# Mutating an antibody Fv against the PKD domain of human polycystin-1

Target, the PKD domain of human polycystin-1: GLVLWASSKVVAPGQLVHFQILLAAGSAVTFRLQVGGANPEVLPGPRFSHSFPRVGDHVVSVRGKNHVSWAQAQVRIVVLEAVSGL

Starting Fv, numbered sequentially along each chain: VH: QVELVQSGAEVKKPGESLKISCKGSGYNFYYNESGWVRQAPGKGLEWMGEIDPELDDTEYSPSFQGQVTISADKSISTAYLQWSSLKASDTAMYYCARVGFPGYNVDYWGQGTLVTVSS VL: DIALTQPASVSGSPGQSITISCTGTSSDVGNDDFFSWYQQHPGKAPKLMIYEVSKRPSGVSNRFSGSKSGNTASLTISGLQAEDEADYYCSSGADNRRFVVFGGGTKLTVL

Predicted structure:
Amino acid sequence: GLVLWASSKVVAPGQLVHFQILLAAGSAVTFRLQVGGANPEVLPGPRFSHSFPRVGDHVVSVRGKNHVSWAQAQVRIVVLEAVSGL
Amino acid sequence: QVELVQSGAEVKKPGESLKISCKGSGYNFYYNESGWVRQAPGKGLEWMGEIDPELDDTEYSPSFQGQVTISADKSISTAYLQWSSLKASDTAMYYCARVGFPGYNVDYWGQGTLVTVSS
Amino acid sequence: DIALTQPASVSGSPGQSITISCTGTSSDVGNDDFFSWYQQHPGKAPKLMIYEVSKRPSGVSNRFSGSKSGNTASLTISGLQAEDEADYYCSSGADNRRFVVFGGGTKLTVL
């Protein structure tokens, strides 16, 4: 299996979130990333960071794949407006 | 715009070789797997296999292992399906497929190449 | 090994809703939400209508919706129209292996 770990799942706009792709098994793995509805991109490794400028829910999807198999994981990041005064 | 354009229809005799092609445009061929799907006349869809240009390898469905060769030329964004010796049972429509993400599905299809094998 | 079972045919009248089912074996079909649906008109290439069980690609009418319960995915077409008459296929990943499993297909007739 594959797990996508995030440093936080509820953040303020612009707050940097660190992610790590965790594998139970597998070698020679390539990784792909999709954030929200954006075009997928290739990751150079299992660790990456992303910030979310807009309030709302953002789904972060990753796939790890090698010559034998693939696995996919998702995490939901909730971006909330910080509470402020007048 | 994503587009998959396949080579034209083929009429062949049993025992002949054949190589059909699929040229992808509007996306990065290197980062997207290309697959092949067979549809025999009046029948359903069958996955044949894929080539992954990033991994530089091919994976076949068990039913097609050893029956066909899937290859690609990354320099011209083109995938190929090849038979060394055609059989009458190879008569079918063959679709080129782009493997989608997320979900490992087919998000774009070529127009199809009809292959007819008869004596 | 892996099979996705669909009814051979379904029918409905214009304006009605219909549902097409797709059932797989639990051990050979991924437990993730990776079911997809394709529409194929006669003589044409298939078109992706639904992915990840319930998501629609851009340009696909909201009359098409998908759901899943256990190992059974469902495609629902509301407000049925004559142009919906086609063959419909489901698909899933095969136990996270590098191939796609298709269902046998369902012919939808609009009466």

All structures and binding effects described here are computed predictions, not measurements.

## Heavy-chain Y31K/P102V with light-chain R98Y

What happens when three loops change together?

Prediction: This mutant is far superior to the start by the score and becomes the reference, the design to build on and compare against. Heavy-chain Tyr31 lies against target Val42, whereas Lys31 meets Asn39 and forms a salt bridge with Glu41. Heavy-chain Val102 only grazes target Gln34, where proline rested.

Light-chain Tyr98 removes a positive charge beside target Lys65 and lies along the stretch from Lys65 to Ser69. Better charge matching is a plausible explanation, but this mutant cannot separate the three contributions.

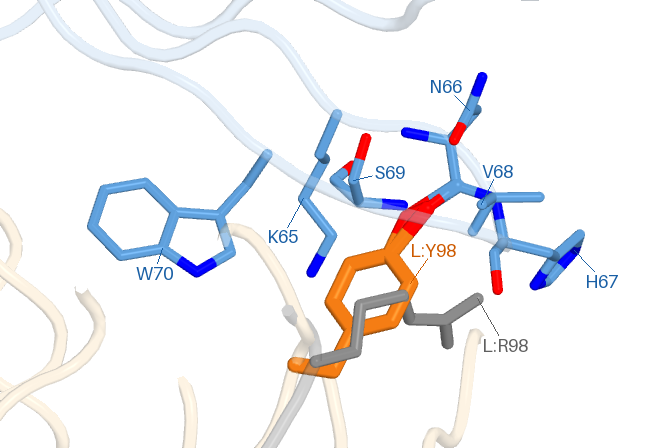
Light-chain R98Y beside target Lys65 through Trp70, with the old side chain gray, the new one orange and target residues blue. Dashes in these pictures mark polar contacts in a single prediction; the text follows the consensus of the predictions, so the two can differ.

## Heavy-chain K31Y/N32L/F101Y

How does the reference respond to tyrosines at 31 and 101 and a leucine at 32?

Prediction: The combination is expected to hurt greatly, and no reliable complex emerges. It removes the lysine that pairs with target Glu41 and adds a hydroxyl to heavy-chain Phe101, whose ring sits among target Arg32, Gln34, Pro40 and Ser61 through Arg63. Heavy-chain Asn32 has little contact to lose, though any of the three mutations could contribute.

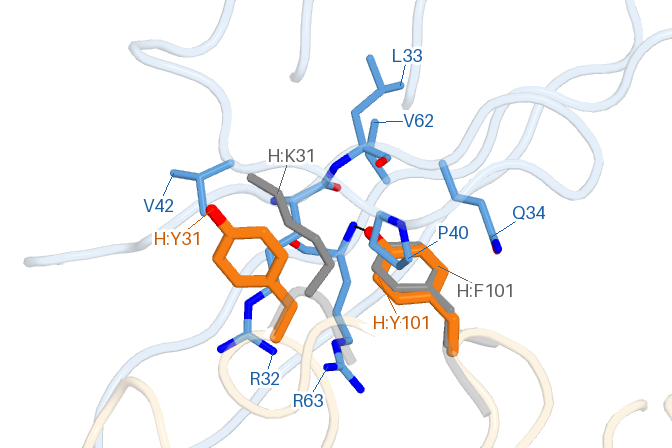
Heavy-chain F101Y and K31Y with target residues including Arg32, Gln34, Pro40, Val42 and Arg63.

## Heavy-chain D52W

What follows when a large aromatic replaces a small acid?

Prediction: The mutation is predicted to be harmless but brings no gain, so the reference stays. Heavy-chain Asp52 forms a salt bridge with target Arg32, while tryptophan instead covers Thr30, Arg32 and Val42. Target Arg32 also trades heavy-chain Glu54 for Glu33 as a partner. New packing may offset the lost charge pairing.

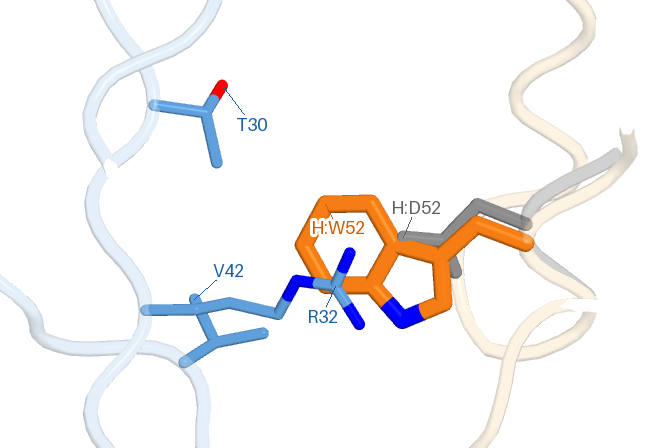
Heavy-chain D52W with target Thr30, Arg32 and Val42.

## Heavy-chain V102T

Does it matter if one methyl group of this valine becomes a hydroxyl?

Prediction: The mutant is far inferior by the score, with no dependable binding geometry. Heavy-chain Val102 only brushes target Gln34, Ser61, Gln72 and Gln74, so its contacts do not explain so large an effect. The loop may need a nonpolar residue here.

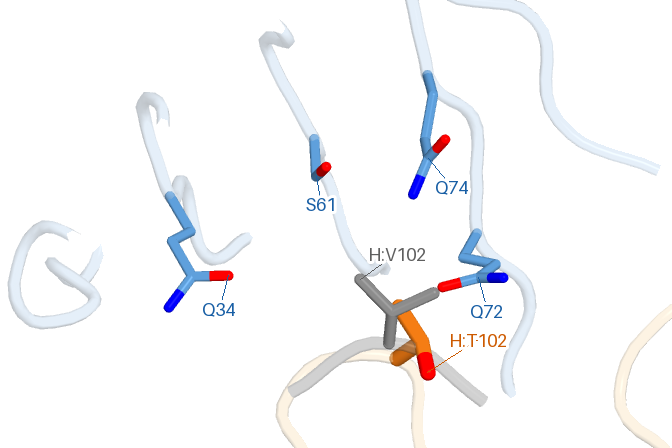
Heavy-chain V102T with target Gln34, Ser61, Gln72 and Gln74.

## Heavy-chain K31E

What does reversing the charge at position 31 do?

Prediction: It is predicted to be very harmful, leaving the Fv's placement uncertain. In the reference, heavy-chain Lys31 touches target Asn39 and pairs with Glu41. Glutamate would presumably turn that attraction into repulsion.

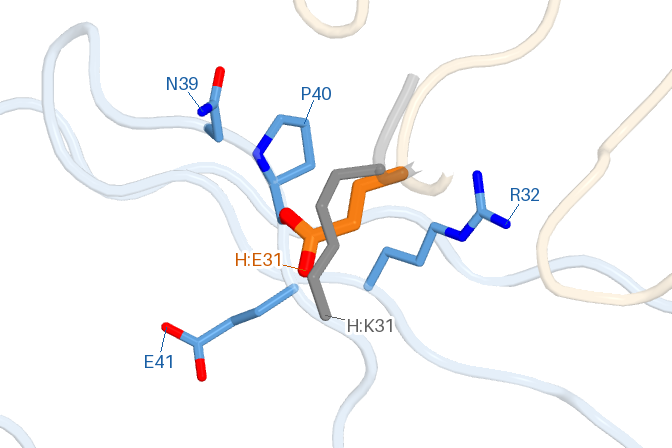
Heavy-chain K31E with target Arg32, Asn39, Pro40 and Glu41.

## Heavy-chain K31Y

What if position 31 alone returns to its starting tyrosine?

Prediction: This reversal is expected to hurt badly, and the complex cannot be modelled with confidence. Tyrosine is accommodated in the starting design, but it cannot form a salt bridge with target Glu41. Together with K31E, this suggests that the reference depends on the charge of heavy-chain Lys31.

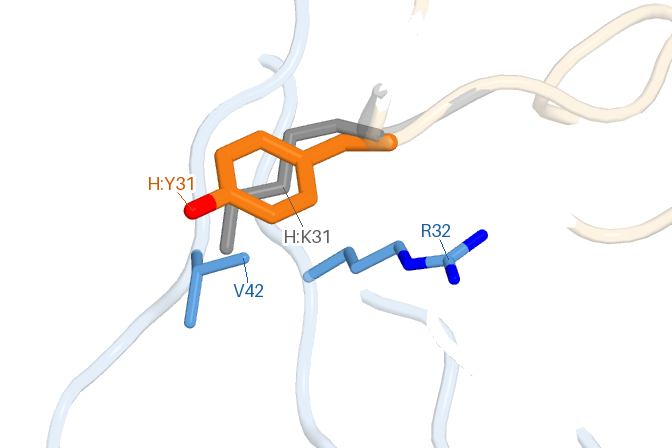
Heavy-chain K31Y with target Arg32 and Val42, the old binder laid onto the new pose.

## Light-chain R97V

How does a short, nonpolar side chain compare with this arginine?

Prediction: Valine is slightly superior by the score and joins the reference. Light-chain Arg97 makes a hydrogen bond to target Trp70 through its backbone, while Val97 merely skims Val68. Elsewhere, heavy-chain Lys31 gains packing against target Glu41. Shedding positive charge near a basic surface may help, although the local contacts offer no clear reason.

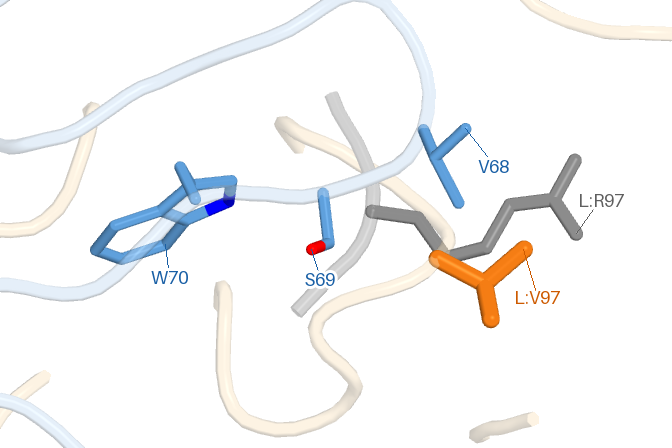
Light-chain R97V with target Val68, Ser69 and Trp70.

## Heavy-chain D52E/V102T with light-chain N96R

What comes of combining threonine at 102 with a longer acid and a new arginine?

Prediction: Together they are predicted to be very harmful. Heavy-chain residue 52 leaves target Arg32 for Arg63 and Lys65, and heavy-chain Glu54 also loses Arg32. Light-chain Arg96 sits more closely against target Val68 and Ser69 than asparagine does, while heavy-chain Thr102 keeps valine's faint contacts. V102T is a suspect given its effect alone, but the rearranged salt bridges may also matter.

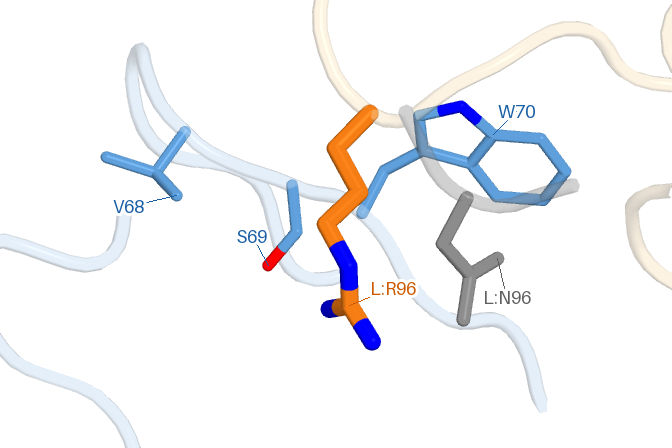
Light-chain N96R with target Val68, Ser69 and Trp70.

## Heavy-chain K31R/F101D with light-chain F99D

How does the Fv fare with aspartates for two phenylalanines, plus arginine at 31?

Prediction: By the score it is far inferior, and no trustworthy arrangement is found. Heavy-chain Phe101 spreads across the target strands around Arg32 and Arg63, and light-chain Phe99 rests on target Lys65 and Trp70. Acids might seem to suit those basic neighbours, but aspartate probably cannot replace a ring's packing surface. The effect of K31R cannot be separated out.

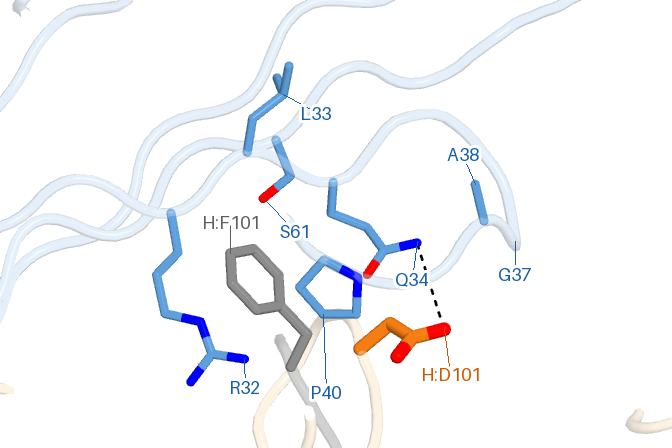
Heavy-chain F101D with target residues including Arg32, Gln34, Pro40 and Ser61.

## Light-chain F34Y/N96R/V97R

What do an added hydroxyl and two arginines do to the light chain?

Prediction: They are expected neither to help nor to hurt, and are not kept. Light-chain Tyr34 retains phenylalanine's contacts with target Trp70 and Gln72, light-chain Arg96 stays peripheral, and light-chain Arg97 regains its backbone hydrogen bond to Trp70. These positions appear fairly tolerant, although opposing effects could cancel.

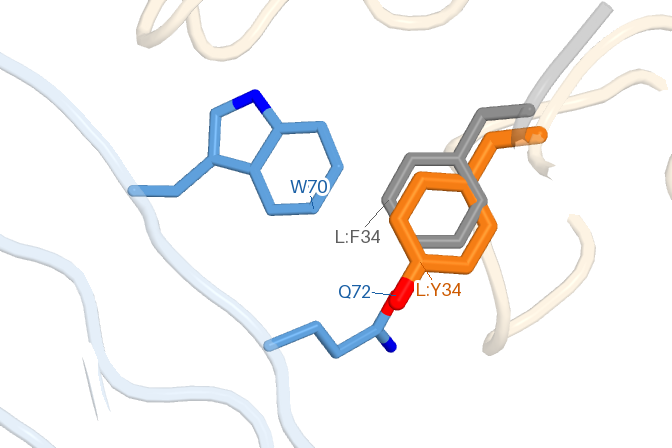
Light-chain F34Y with target Trp70 and Gln72.

## Heavy-chain L55D/Y104I with light-chain N96S

What results from putting aspartate, isoleucine and serine at these sites?

Prediction: The mutant is inferior to the reference by the score. Heavy-chain Leu55 leans on target Val42, whereas Asp55 finds no lasting partner. Heavy-chain Ile104 still touches target Arg63 and Trp70 and adds Gln72, but loses tyrosine's hydrogen bond to Arg63. Light-chain Ser96 gains a backbone hydrogen bond to target Trp70. Lost nonpolar contact at 55 or a branched shape at 104 could be responsible, but neither is isolated.

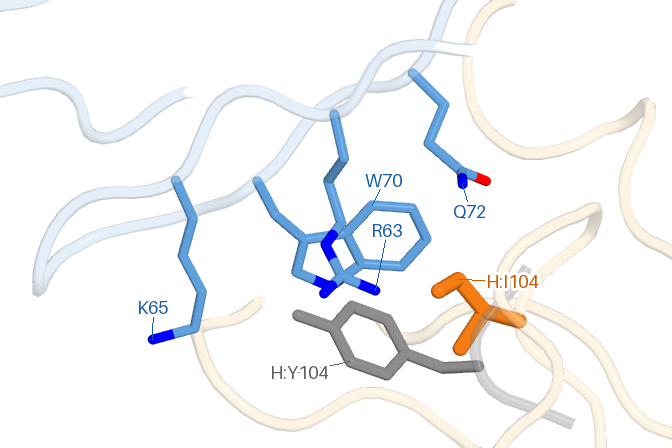
Heavy-chain Y104I with target Arg63, Lys65, Trp70 and Gln72.

## Heavy-chain E54I

What if this acid becomes hydrophobic?

Prediction: The swap is expected to hurt severely, and it yields no convincing complex. Heavy-chain Glu54 forms a salt bridge with target Arg32, which isoleucine cannot do. The D52W mutant loses that bridge without penalty, but there the glutamate's charge remains and another acid takes over. An acidic partner for Arg32 therefore seems important.

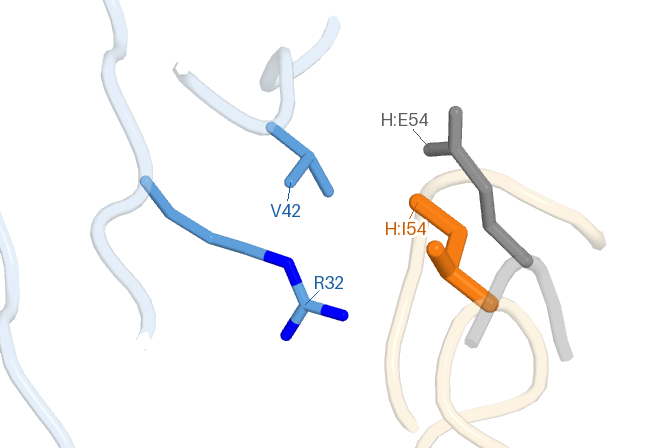
Heavy-chain E54I with target Arg32 and Val42.

## Light-chain F34Y

What does this hydroxyl do on its own?

Prediction: The mutant is about level by the score, so phenylalanine stays. Light-chain Tyr34 keeps contact with target Trp70 but loses Gln72. Heavy-chain contacts shift too, with Glu50 gaining a salt bridge to target Lys65 and Lys31 losing its backbone hydrogen bond to target Arg32. Either ring seems adequate.

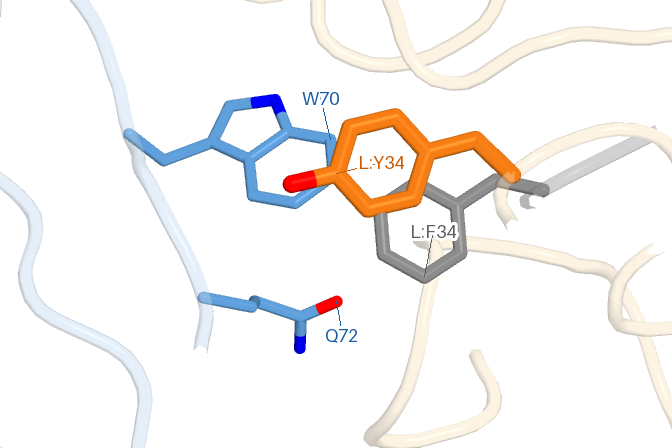
Light-chain F34Y alone, with target Trp70 and Gln72.

## Heavy-chain Y104M

How does flexible methionine compare with the ring at 104?

Prediction: Methionine is predicted to be helpful, and this mutant becomes the reference. Heavy-chain Met104 gives up the hydrogen bond to target Arg63 while staying against Arg63 and Trp70. Target Lys65 switches from heavy-chain Glu33 to Asp57 and Glu59, and light-chain Val97 reaches target His67.

The hydrogen bond thus appears dispensable, and an unbranched chain may fit more easily. The same Lys65 switch occurs in inferior mutants, including the one carrying Y104I, so it cannot explain the gain alone.

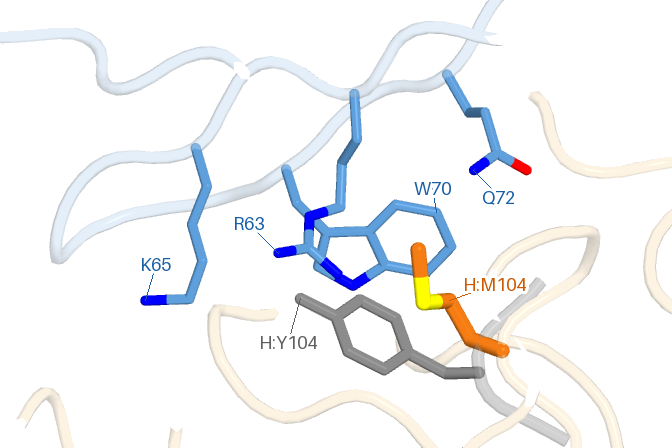
Heavy-chain Y104M with target Arg63, Lys65, Trp70 and Gln72.

## Heavy-chain Y31K/P102V/Y104M with light-chain R97V/R98Y

The best design overall carries these five mutations. It is far superior to the start by the score, and its interface is predicted with confidence.

Final Fv: VH: QVELVQSGAEVKKPGESLKISCKGSGYNFYKNESGWVRQAPGKGLEWMGEIDPELDDTEYSPSFQGQVTISADKSISTAYLQWSSLKASDTAMYYCARVGFVGMNVDYWGQGTLVTVSS VL: DIALTQPASVSGSPGQSITISCTGTSSDVGNDDFFSWYQQHPGKAPKLMIYEVSKRPSGVSNRFSGSKSGNTASLTISGLQAEDEADYYCSSGADNVYFVVFGGGTKLTVL

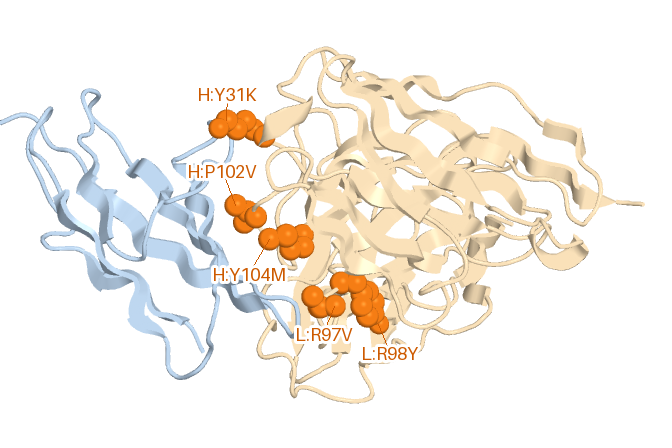
The whole final complex, with the target pale blue, the binder pale orange and side chains that differ from the start as orange spheres.

## What this target wants from a binder

The predictions favor nonpolar packing across the target's strands. Heavy-chain Phe101 covers the patch around target Arg32, Gln34 and Arg63, while heavy-chain Met104 and light-chain Phe99 meet target Arg63 and Trp70. Uncharged light-chain Val97 and Tyr98 line the target from His67 to Trp70, partly through backbone hydrogen bonds.

Around that core, they favor locally matched charges: heavy-chain Lys31 for target Glu41, heavy-chain Asp52 and Glu54 for target Arg32, heavy-chain Glu33 for target Arg63, and heavy-chain Asp57 and Glu59 for target Lys65. There is some latitude, since tryptophan at heavy-chain 52 and tyrosine at light-chain 34 are predicted to be harmless.

The clearest things to avoid, by these predictions, are glutamate or tyrosine at heavy-chain 31, isoleucine in place of the acid at 54, and polar threonine at 102. Replacing the core phenylalanines or heavy-chain Leu55 with aspartate also looks unfavorable, though that evidence comes only from combined mutations.